Client: The target is a DUF4258 domain-containing protein from a Candidatus Woesearchaeota archaeon: MKVPWNIHSVTLSATKHFAIDYMRPWSWDFNDLREAIARAYKITKEGKEKYEIYVQKRGYKKIIAAYYDTEKQLLCITGSQGGKRT

The starting nanobody, numbered sequentially, is: QVQLQESGGGLVQAGGSLRLSCAASGQTSSVDLFGWFRQAPGKEREFVALIITGNGGTYYADSVQGRFTISRDNAETTVYLQMNSLKPEDTAVYYCAAERVLTASRPEGDDYWGQGTQVTVSS

Here is the predicted structure of the unmutated complex.
Amino acid sequence: MKVPWNIHSVTLSATKHFAIDYMRPWSWDFNDLREAIARAYKITKEGKEKYEIYVQKRGYKKIIAAYYDTEKQLLCITGSQGGKRT
Amino acid sequence: QVQLQESGGGLVQAGGSLRLSCAASGQTSSVDLFGWFRQAPGKEREFVALIITGNGGTYYADSVQGRFTISRDNAETTVYLQMNSLKPEDTAVYYCAAERVLTASRPEGDDYWGQGTQVTVSS
């Protein structure tokens, strides 16, 4: 997967919506979020600065909608829970 | 501190349109994004749309994608939600929010909320 960021050094941020509605139920802190994105099985570019990041937790696939700008911040915006995706 | 005031809610027939406004005042230069959320009686508050203050990137919940549009005016003091093709399930109190995003070093973030405006869509 070719992306403009280095997942090990990029500044990782989240909206409060993502933190409360997705990270909290997933029991993730920012270290968990970074590890999940590092292990993403699919990443698609959905626009100039928009990405969808496909991650997996215990066989359940999740999608993170993210924004990345040239100021080197990867912002997690919203997500989806559960279910298998193709 | 940021203050938010919504307006534009009301009663509308299914298939109709409404435009919500959110006037922002105070220290708005520190805000990373503005968003719209909604809450129907007996349900949890749900995300509707947001706009990033930088390059104006927009994101929508699946349930409103293609029907709702979030935007900001040129002075960047008012945020709008244009709601088209309204359905009875869009009935809710709509809240404007302003947010400084969370990071590992700022894990609580900051958010500010308006008092909400009622949208009722009749069949």

Consultant: All structures and outcomes here are computer predictions, with nothing measured in a lab.

Client: What happens with histidine in place of Glu99 and tyrosine in place of Leu102, both in CDR3?

Consultant: Glu99 hydrogen-bonds to the backbone of target Lys16. Leu102 pairs backbones with target Ala14 and rests against Lys16 and Phe30. Computed binding drops sharply. No reliable complex emerges, so neither mutation can be singled out.

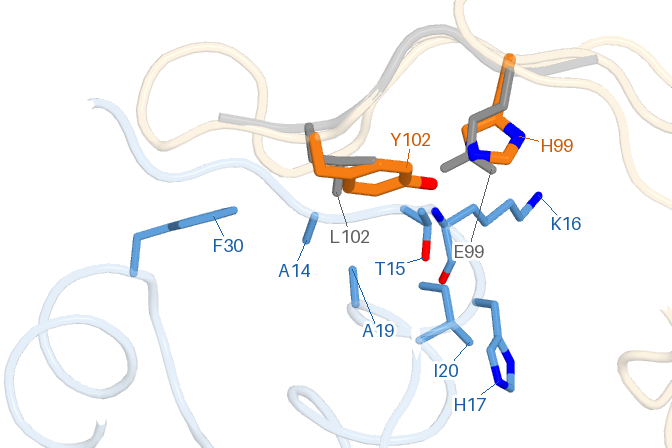
Tyrosine in place of Leu102 and histidine in place of Glu99 near target Lys16 and Phe30, with old side chains gray, new ones orange and target residues blue. Dashes in these pictures mark polar contacts in a single prediction; the text follows the consensus of the predictions, so the two can differ.

Client: And leucine in place of Ile52, with arginine in place of Gly109?

Consultant: Ile52, in CDR2, lies against target Tyr67 and Ile77; Gly109, in CDR3, has no lasting contact. The pair is predicted to strengthen binding and becomes the reference. Leu52 touches target Tyr67 and Leu75, perhaps fitting that hydrophobic surface better, while Arg109 grazes Lys16. Either could be responsible.

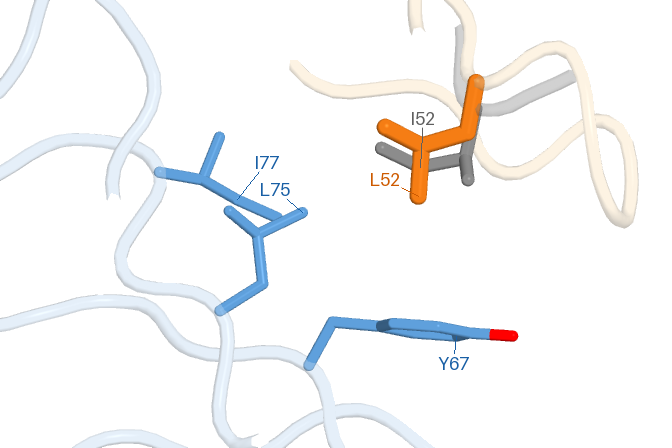
Leucine in place of Ile52, beside target Tyr67, Leu75 and Ile77.

Client: What about methionine in place of Leu33, lysine in place of Leu102 and phenylalanine in place of Arg109?

Consultant: Leu33, in CDR1, touches target Thr15, Leu102 meets Ala14, Lys16 and Phe30, and Arg109 skims Lys16. This mutant is predicted to impair binding severely. Its placement is too uncertain to suggest a cause.

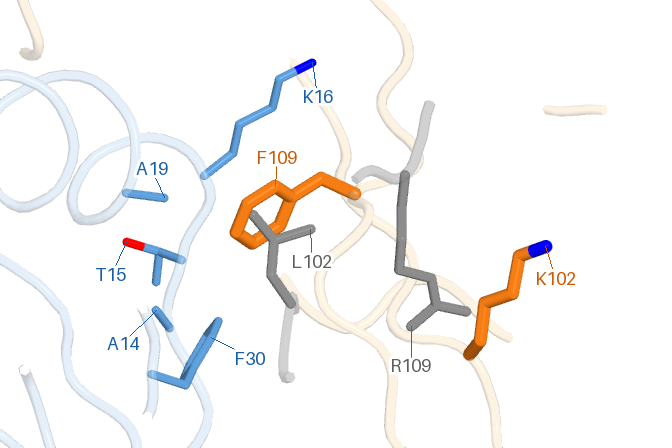
Lysine in place of Leu102 and phenylalanine in place of Arg109, overlaid on the reference pose near target Lys16 and Phe30.

Client: Glycine in place of Ser105?

Consultant: This CDR3 serine makes no steady target contact. Computed binding goes up, giving a new reference. Glycine makes none either, but nanobody Thr103 gains a hydrogen bond to target Ser13, and nanobody Val101 gains contact with target Ala14 and Thr15. Glycine's flexibility may let the loop settle.

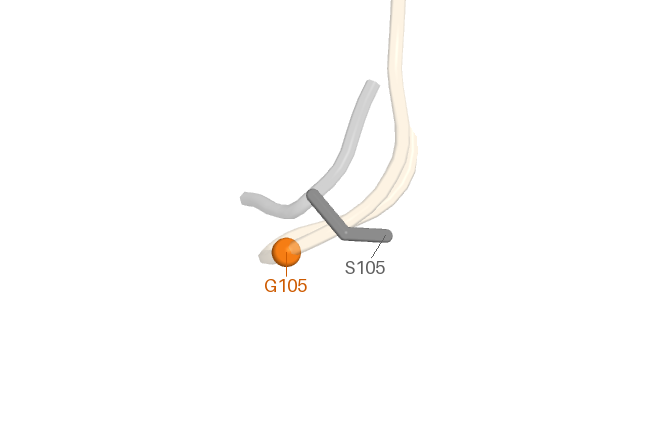
Glycine in place of Ser105, with no target residue close enough to draw.

Client: How does phenylalanine in place of Leu102 fare?

Consultant: The leucine sits against target Lys16 and Phe30, its backbone bonded to Ala14. The mutation is predicted to weaken binding. Phenylalanine keeps those contacts and adds target Ala19, though nanobody Glu108 loses its packing against Lys16. The ring may be too bulky.

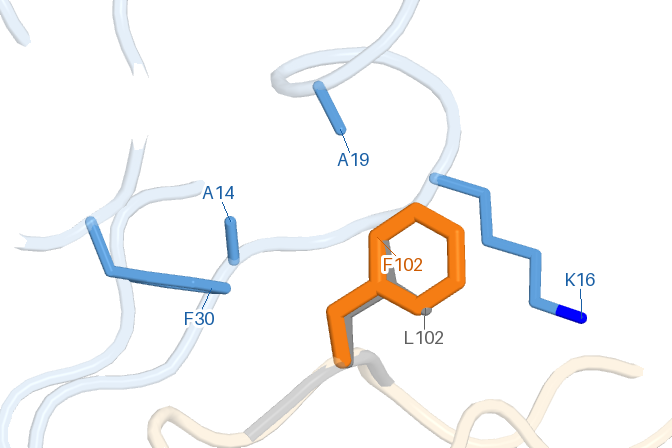
Phenylalanine in place of Leu102, among target Ala14, Lys16, Ala19 and Phe30.

Client: Suppose we put serine in place of Asn55, glutamate in place of Ala104 and threonine in place of Glu108?

Consultant: Asn55 hydrogen-bonds to target Glu49 and touches Tyr67. Ala104 pairs backbones with target Leu12 and touches Phe30, while Glu108 forms a salt bridge with Lys16. Together they are predicted to improve binding, and all three carry forward. Ser55 keeps only Tyr67, and Thr108 just brushes Lys16. Glu104 adds another bond to the Leu12 backbone and a salt bridge with target Arg34, a plausible but unisolated source of the gain.

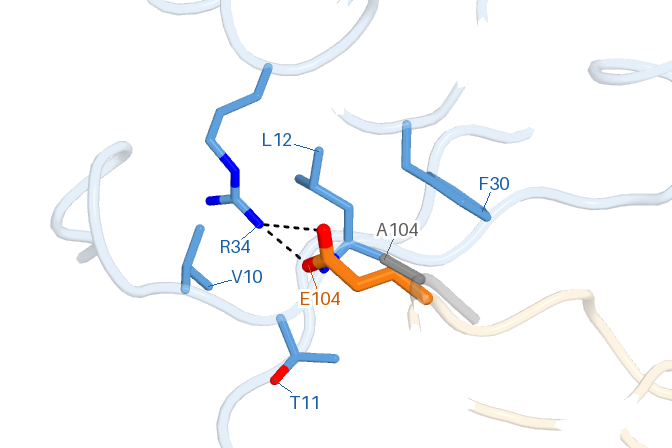
Glutamate in place of Ala104, near target Leu12, Phe30 and Arg34.

Client: Then valine in place of Glu104?

Consultant: That glutamate engages target Leu12, Phe30 and Arg34. Computed binding falls steeply. Valine retains only Phe30, suggesting that the polar bonds matter. It even loses the backbone pairing that alanine had, perhaps because its branched shape fits poorly.

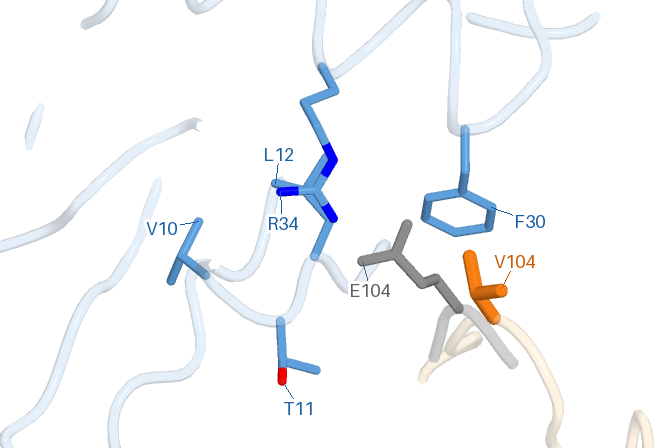
Valine in place of Glu104, near target Leu12, Phe30 and Arg34.

Client: Lysine in place of Leu102, with asparagine in place of Asp111?

Consultant: Both old residues touch target Lys16, Asp111 through a salt bridge from CDR3. Predicted binding is weaker. Lys102 keeps target Ala14 and Phe30 but leaves Lys16, and Asn111 offers only a hydrogen bond. Adding positive charge and removing negative charge beside a lysine could both hurt.

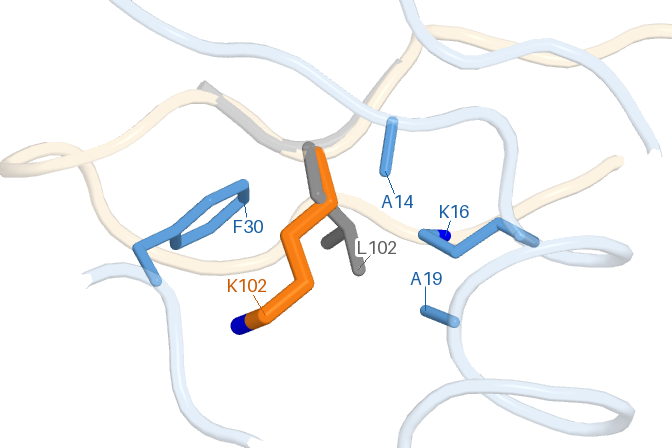
Lysine in place of Leu102, near target Ala14, Lys16 and Phe30.

Client: What does tyrosine in place of Arg100 do?

Consultant: Arg100 bonds to target Lys16 through its own backbone. Computed binding is essentially unchanged, so the reference stays. Tyrosine hardly reaches Lys16, while nanobody Asp62 gains a salt bridge with target Arg85. The arginine side chain seems dispensable.

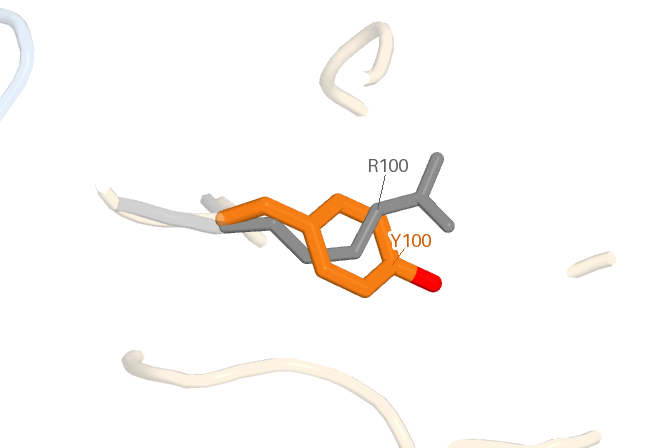
Tyrosine in place of Arg100, with no target residue near enough to show.

Client: And histidine in place of Arg100, with proline in place of Thr103?

Consultant: Arg100 has that bond to target Lys16, and Thr103 hydrogen-bonds to Ser13. Computed binding goes down. Both bonds vanish, leaving glancing contacts. Since position 100 tolerates tyrosine, proline is the likelier cause.

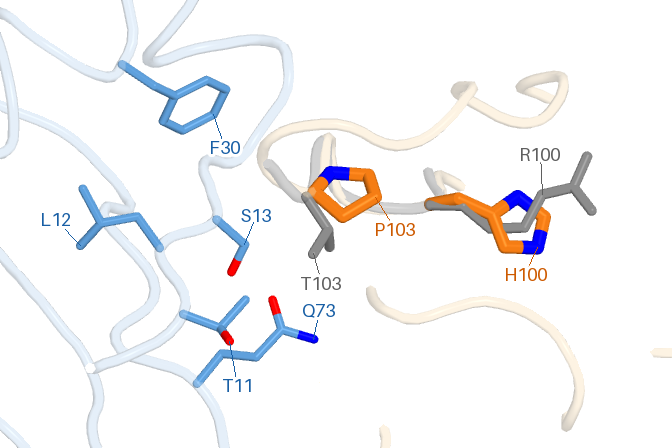
Proline in place of Thr103 and histidine in place of Arg100, with target Leu12, Ser13 and Phe30.

Client: How about phenylalanine in place of Leu52, glutamate in place of Arg100 and proline in place of Val101?

Consultant: Leu52 touches target Tyr67, Arg100 bonds to Lys16, and Val101 covers Ala14, Thr15 and Leu75. This mutant is predicted to weaken binding greatly. Phe52 adds target Leu75 and Ile77, but Glu100 loses the bond and Pro101 keeps only Leu75. Proline may distort the loop, although the three effects are inseparable.

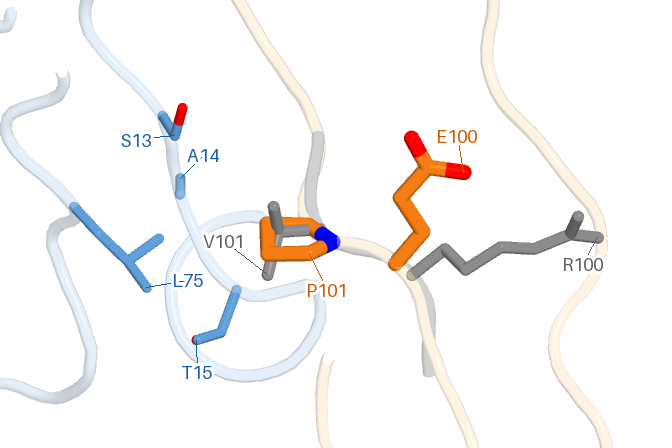
Proline in place of Val101 and glutamate in place of Arg100, with target Ala14, Thr15 and Leu75.

Client: Aspartate in place of Tyr59?

Consultant: This CDR2 tyrosine spans target Lys50, Ala65 and Ile77. The mutation is predicted to impair binding. Aspartate touches target Ile77 and Thr78 and forms a salt bridge with Arg85, which apparently cannot replace the ring's broad packing.

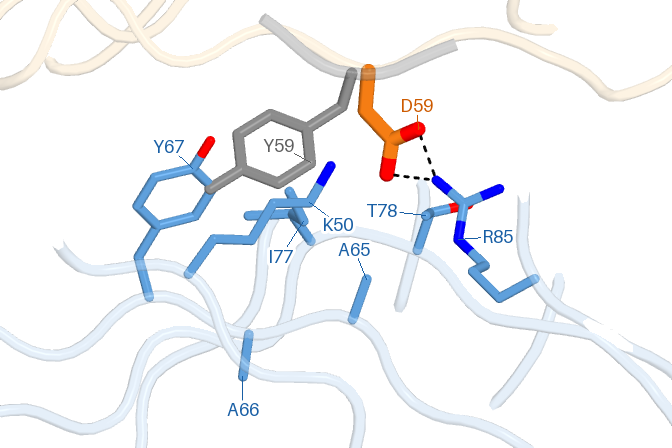
Aspartate in place of Tyr59, near target Lys50, Ala65, Ile77 and Arg85.

Client: What about alanine in place of Thr103?

Consultant: The threonine hydrogen-bonds to target Ser13. Computed binding suffers a large drop. Alanine only grazes target Leu12, Ser13, Phe30 and Gln73, so the hydroxyl probably matters. The contacts don't explain why the proline-containing mutant loses less.

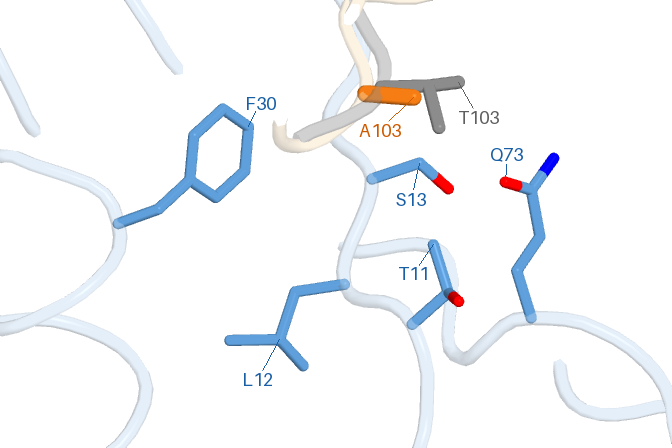
Alanine in place of Thr103, near target Leu12, Ser13, Phe30 and Gln73.

Client: Tryptophan in place of Thr108?

Consultant: Thr108 scarcely meets target Lys16. The change is predicted to weaken binding. Tryptophan lies against that lysine and nanobody Thr103 gains a bond to target Gln73, so the contacts leave the loss unexplained.

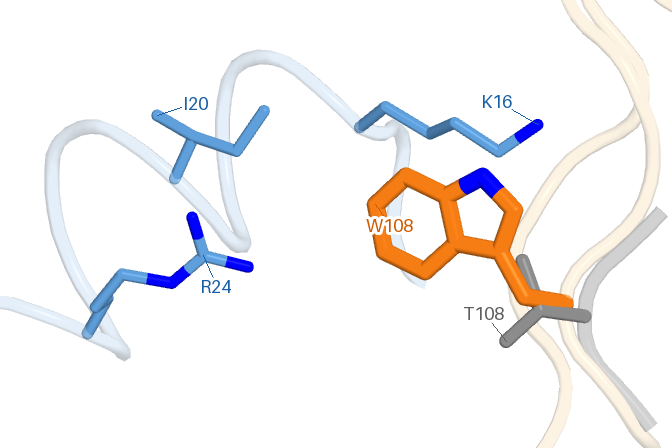
Tryptophan in place of Thr108, near target Lys16, Ile20 and Arg24.

Client: And alanine in place of Leu102?

Consultant: Leucine's side chain contacts target Lys16 and Phe30. Computed binding declines. Alanine keeps the backbone bond to target Ala14 but reaches neither residue. With phenylalanine also faring worse, a medium-sized hydrophobic side chain seems to fit best.

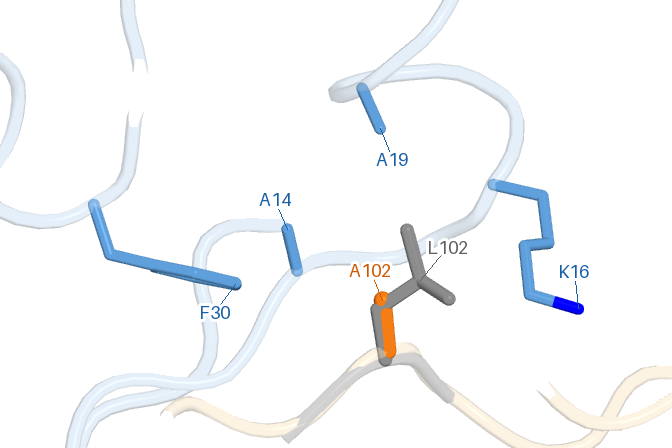
Alanine in place of Leu102, near target Ala14, Lys16 and Phe30.

Client: Glutamate in place of Tyr59?

Consultant: The ring covers target Lys50, Ala65 and Ile77. This mutant is predicted to impair binding. Glutamate forms a salt bridge with Lys50 and touches Ile77 and Thr78, but loses Ala65, and nanobody Leu50 leaves Ile77. As with aspartate, charge seems a poor substitute for packing.

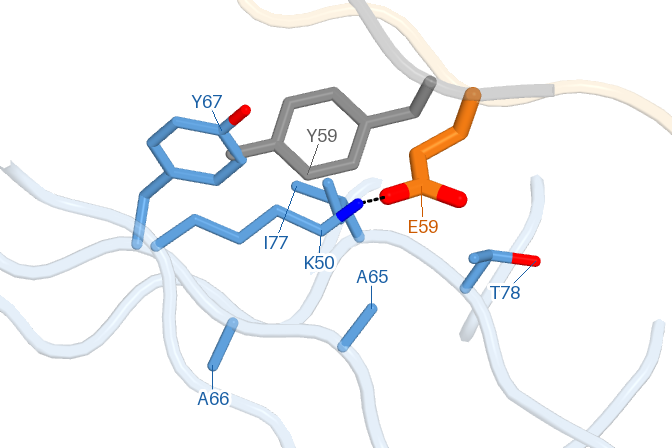
Glutamate in place of Tyr59, near target Lys50, Ala65 and Ile77.

Client: What of asparagine in place of Ser55, with glutamine in place of Glu99?

Consultant: Ser55 touches target Tyr67, and Glu99 bonds to the Lys16 backbone. Computed binding holds about level, and the reference stays. Asn55 keeps Tyr67, while Gln99 loses the bond, which therefore appears nonessential.

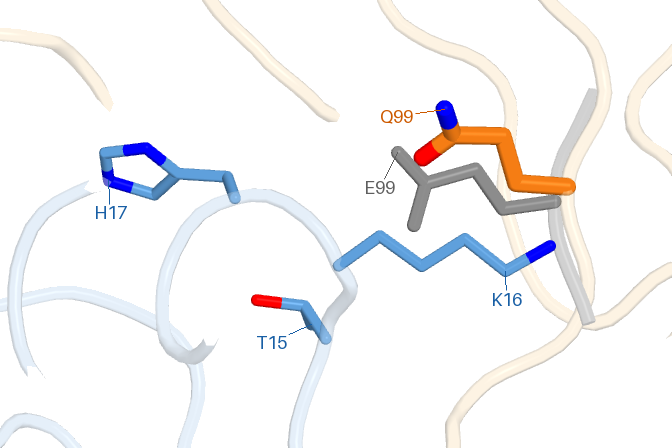
Glutamine in place of Glu99, near target Thr15, Lys16 and His17.

Client: Which design is best overall?

Consultant: The reference carrying Leu52, Ser55, Glu104, Gly105, Thr108 and Arg109, predicted to bind far better than the start: QVQLQESGGGLVQAGGSLRLSCAASGQTSSVDLFGWFRQAPGKEREFVALILTGSGGTYYADSVQGRFTISRDNAETTVYLQMNSLKPEDTAVYYCAAERVLTEGRPTRDDYWGQGTQVTVSS

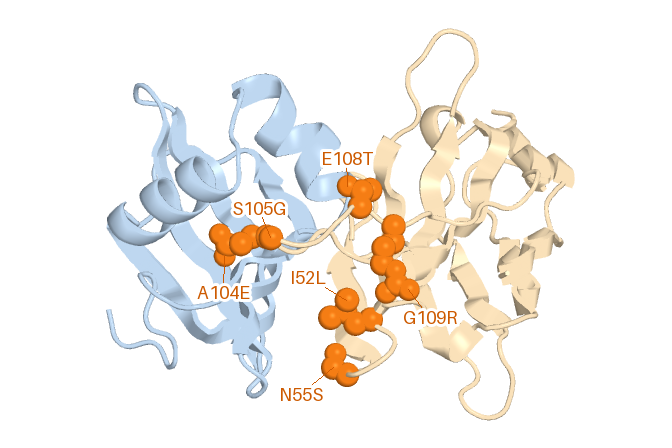
The final complex, with the target pale blue, the nanobody pale orange and the changed side chains as orange spheres.

Client: So what does this target want from a binder?

Consultant: The predictions favor a CDR3 running along target Leu12 to Lys16, with backbone bonds from nanobody positions 102 and 104. They prefer leucine at 102 against target Phe30, threonine at 103 bonding to Ser13, glutamate at 104 facing Arg34, and glycine at 105. Val101 and an acidic residue at 111 look useful too, on evidence from combined mutations.

CDR2 supplies hydrophobic packing, with Leu52 on target Tyr67 and Tyr59 across Lys50, Ala65 and Ile77, while framework Phe37 and Phe47 touch target His17. Nanobody positions 55, 99 and 100 tolerate some change.

The predictions disfavor acids at 59, aromatic or tiny side chains at 102, alanine at 103, valine at 104, tryptophan at 108 and, less certainly, proline at 101 or 103.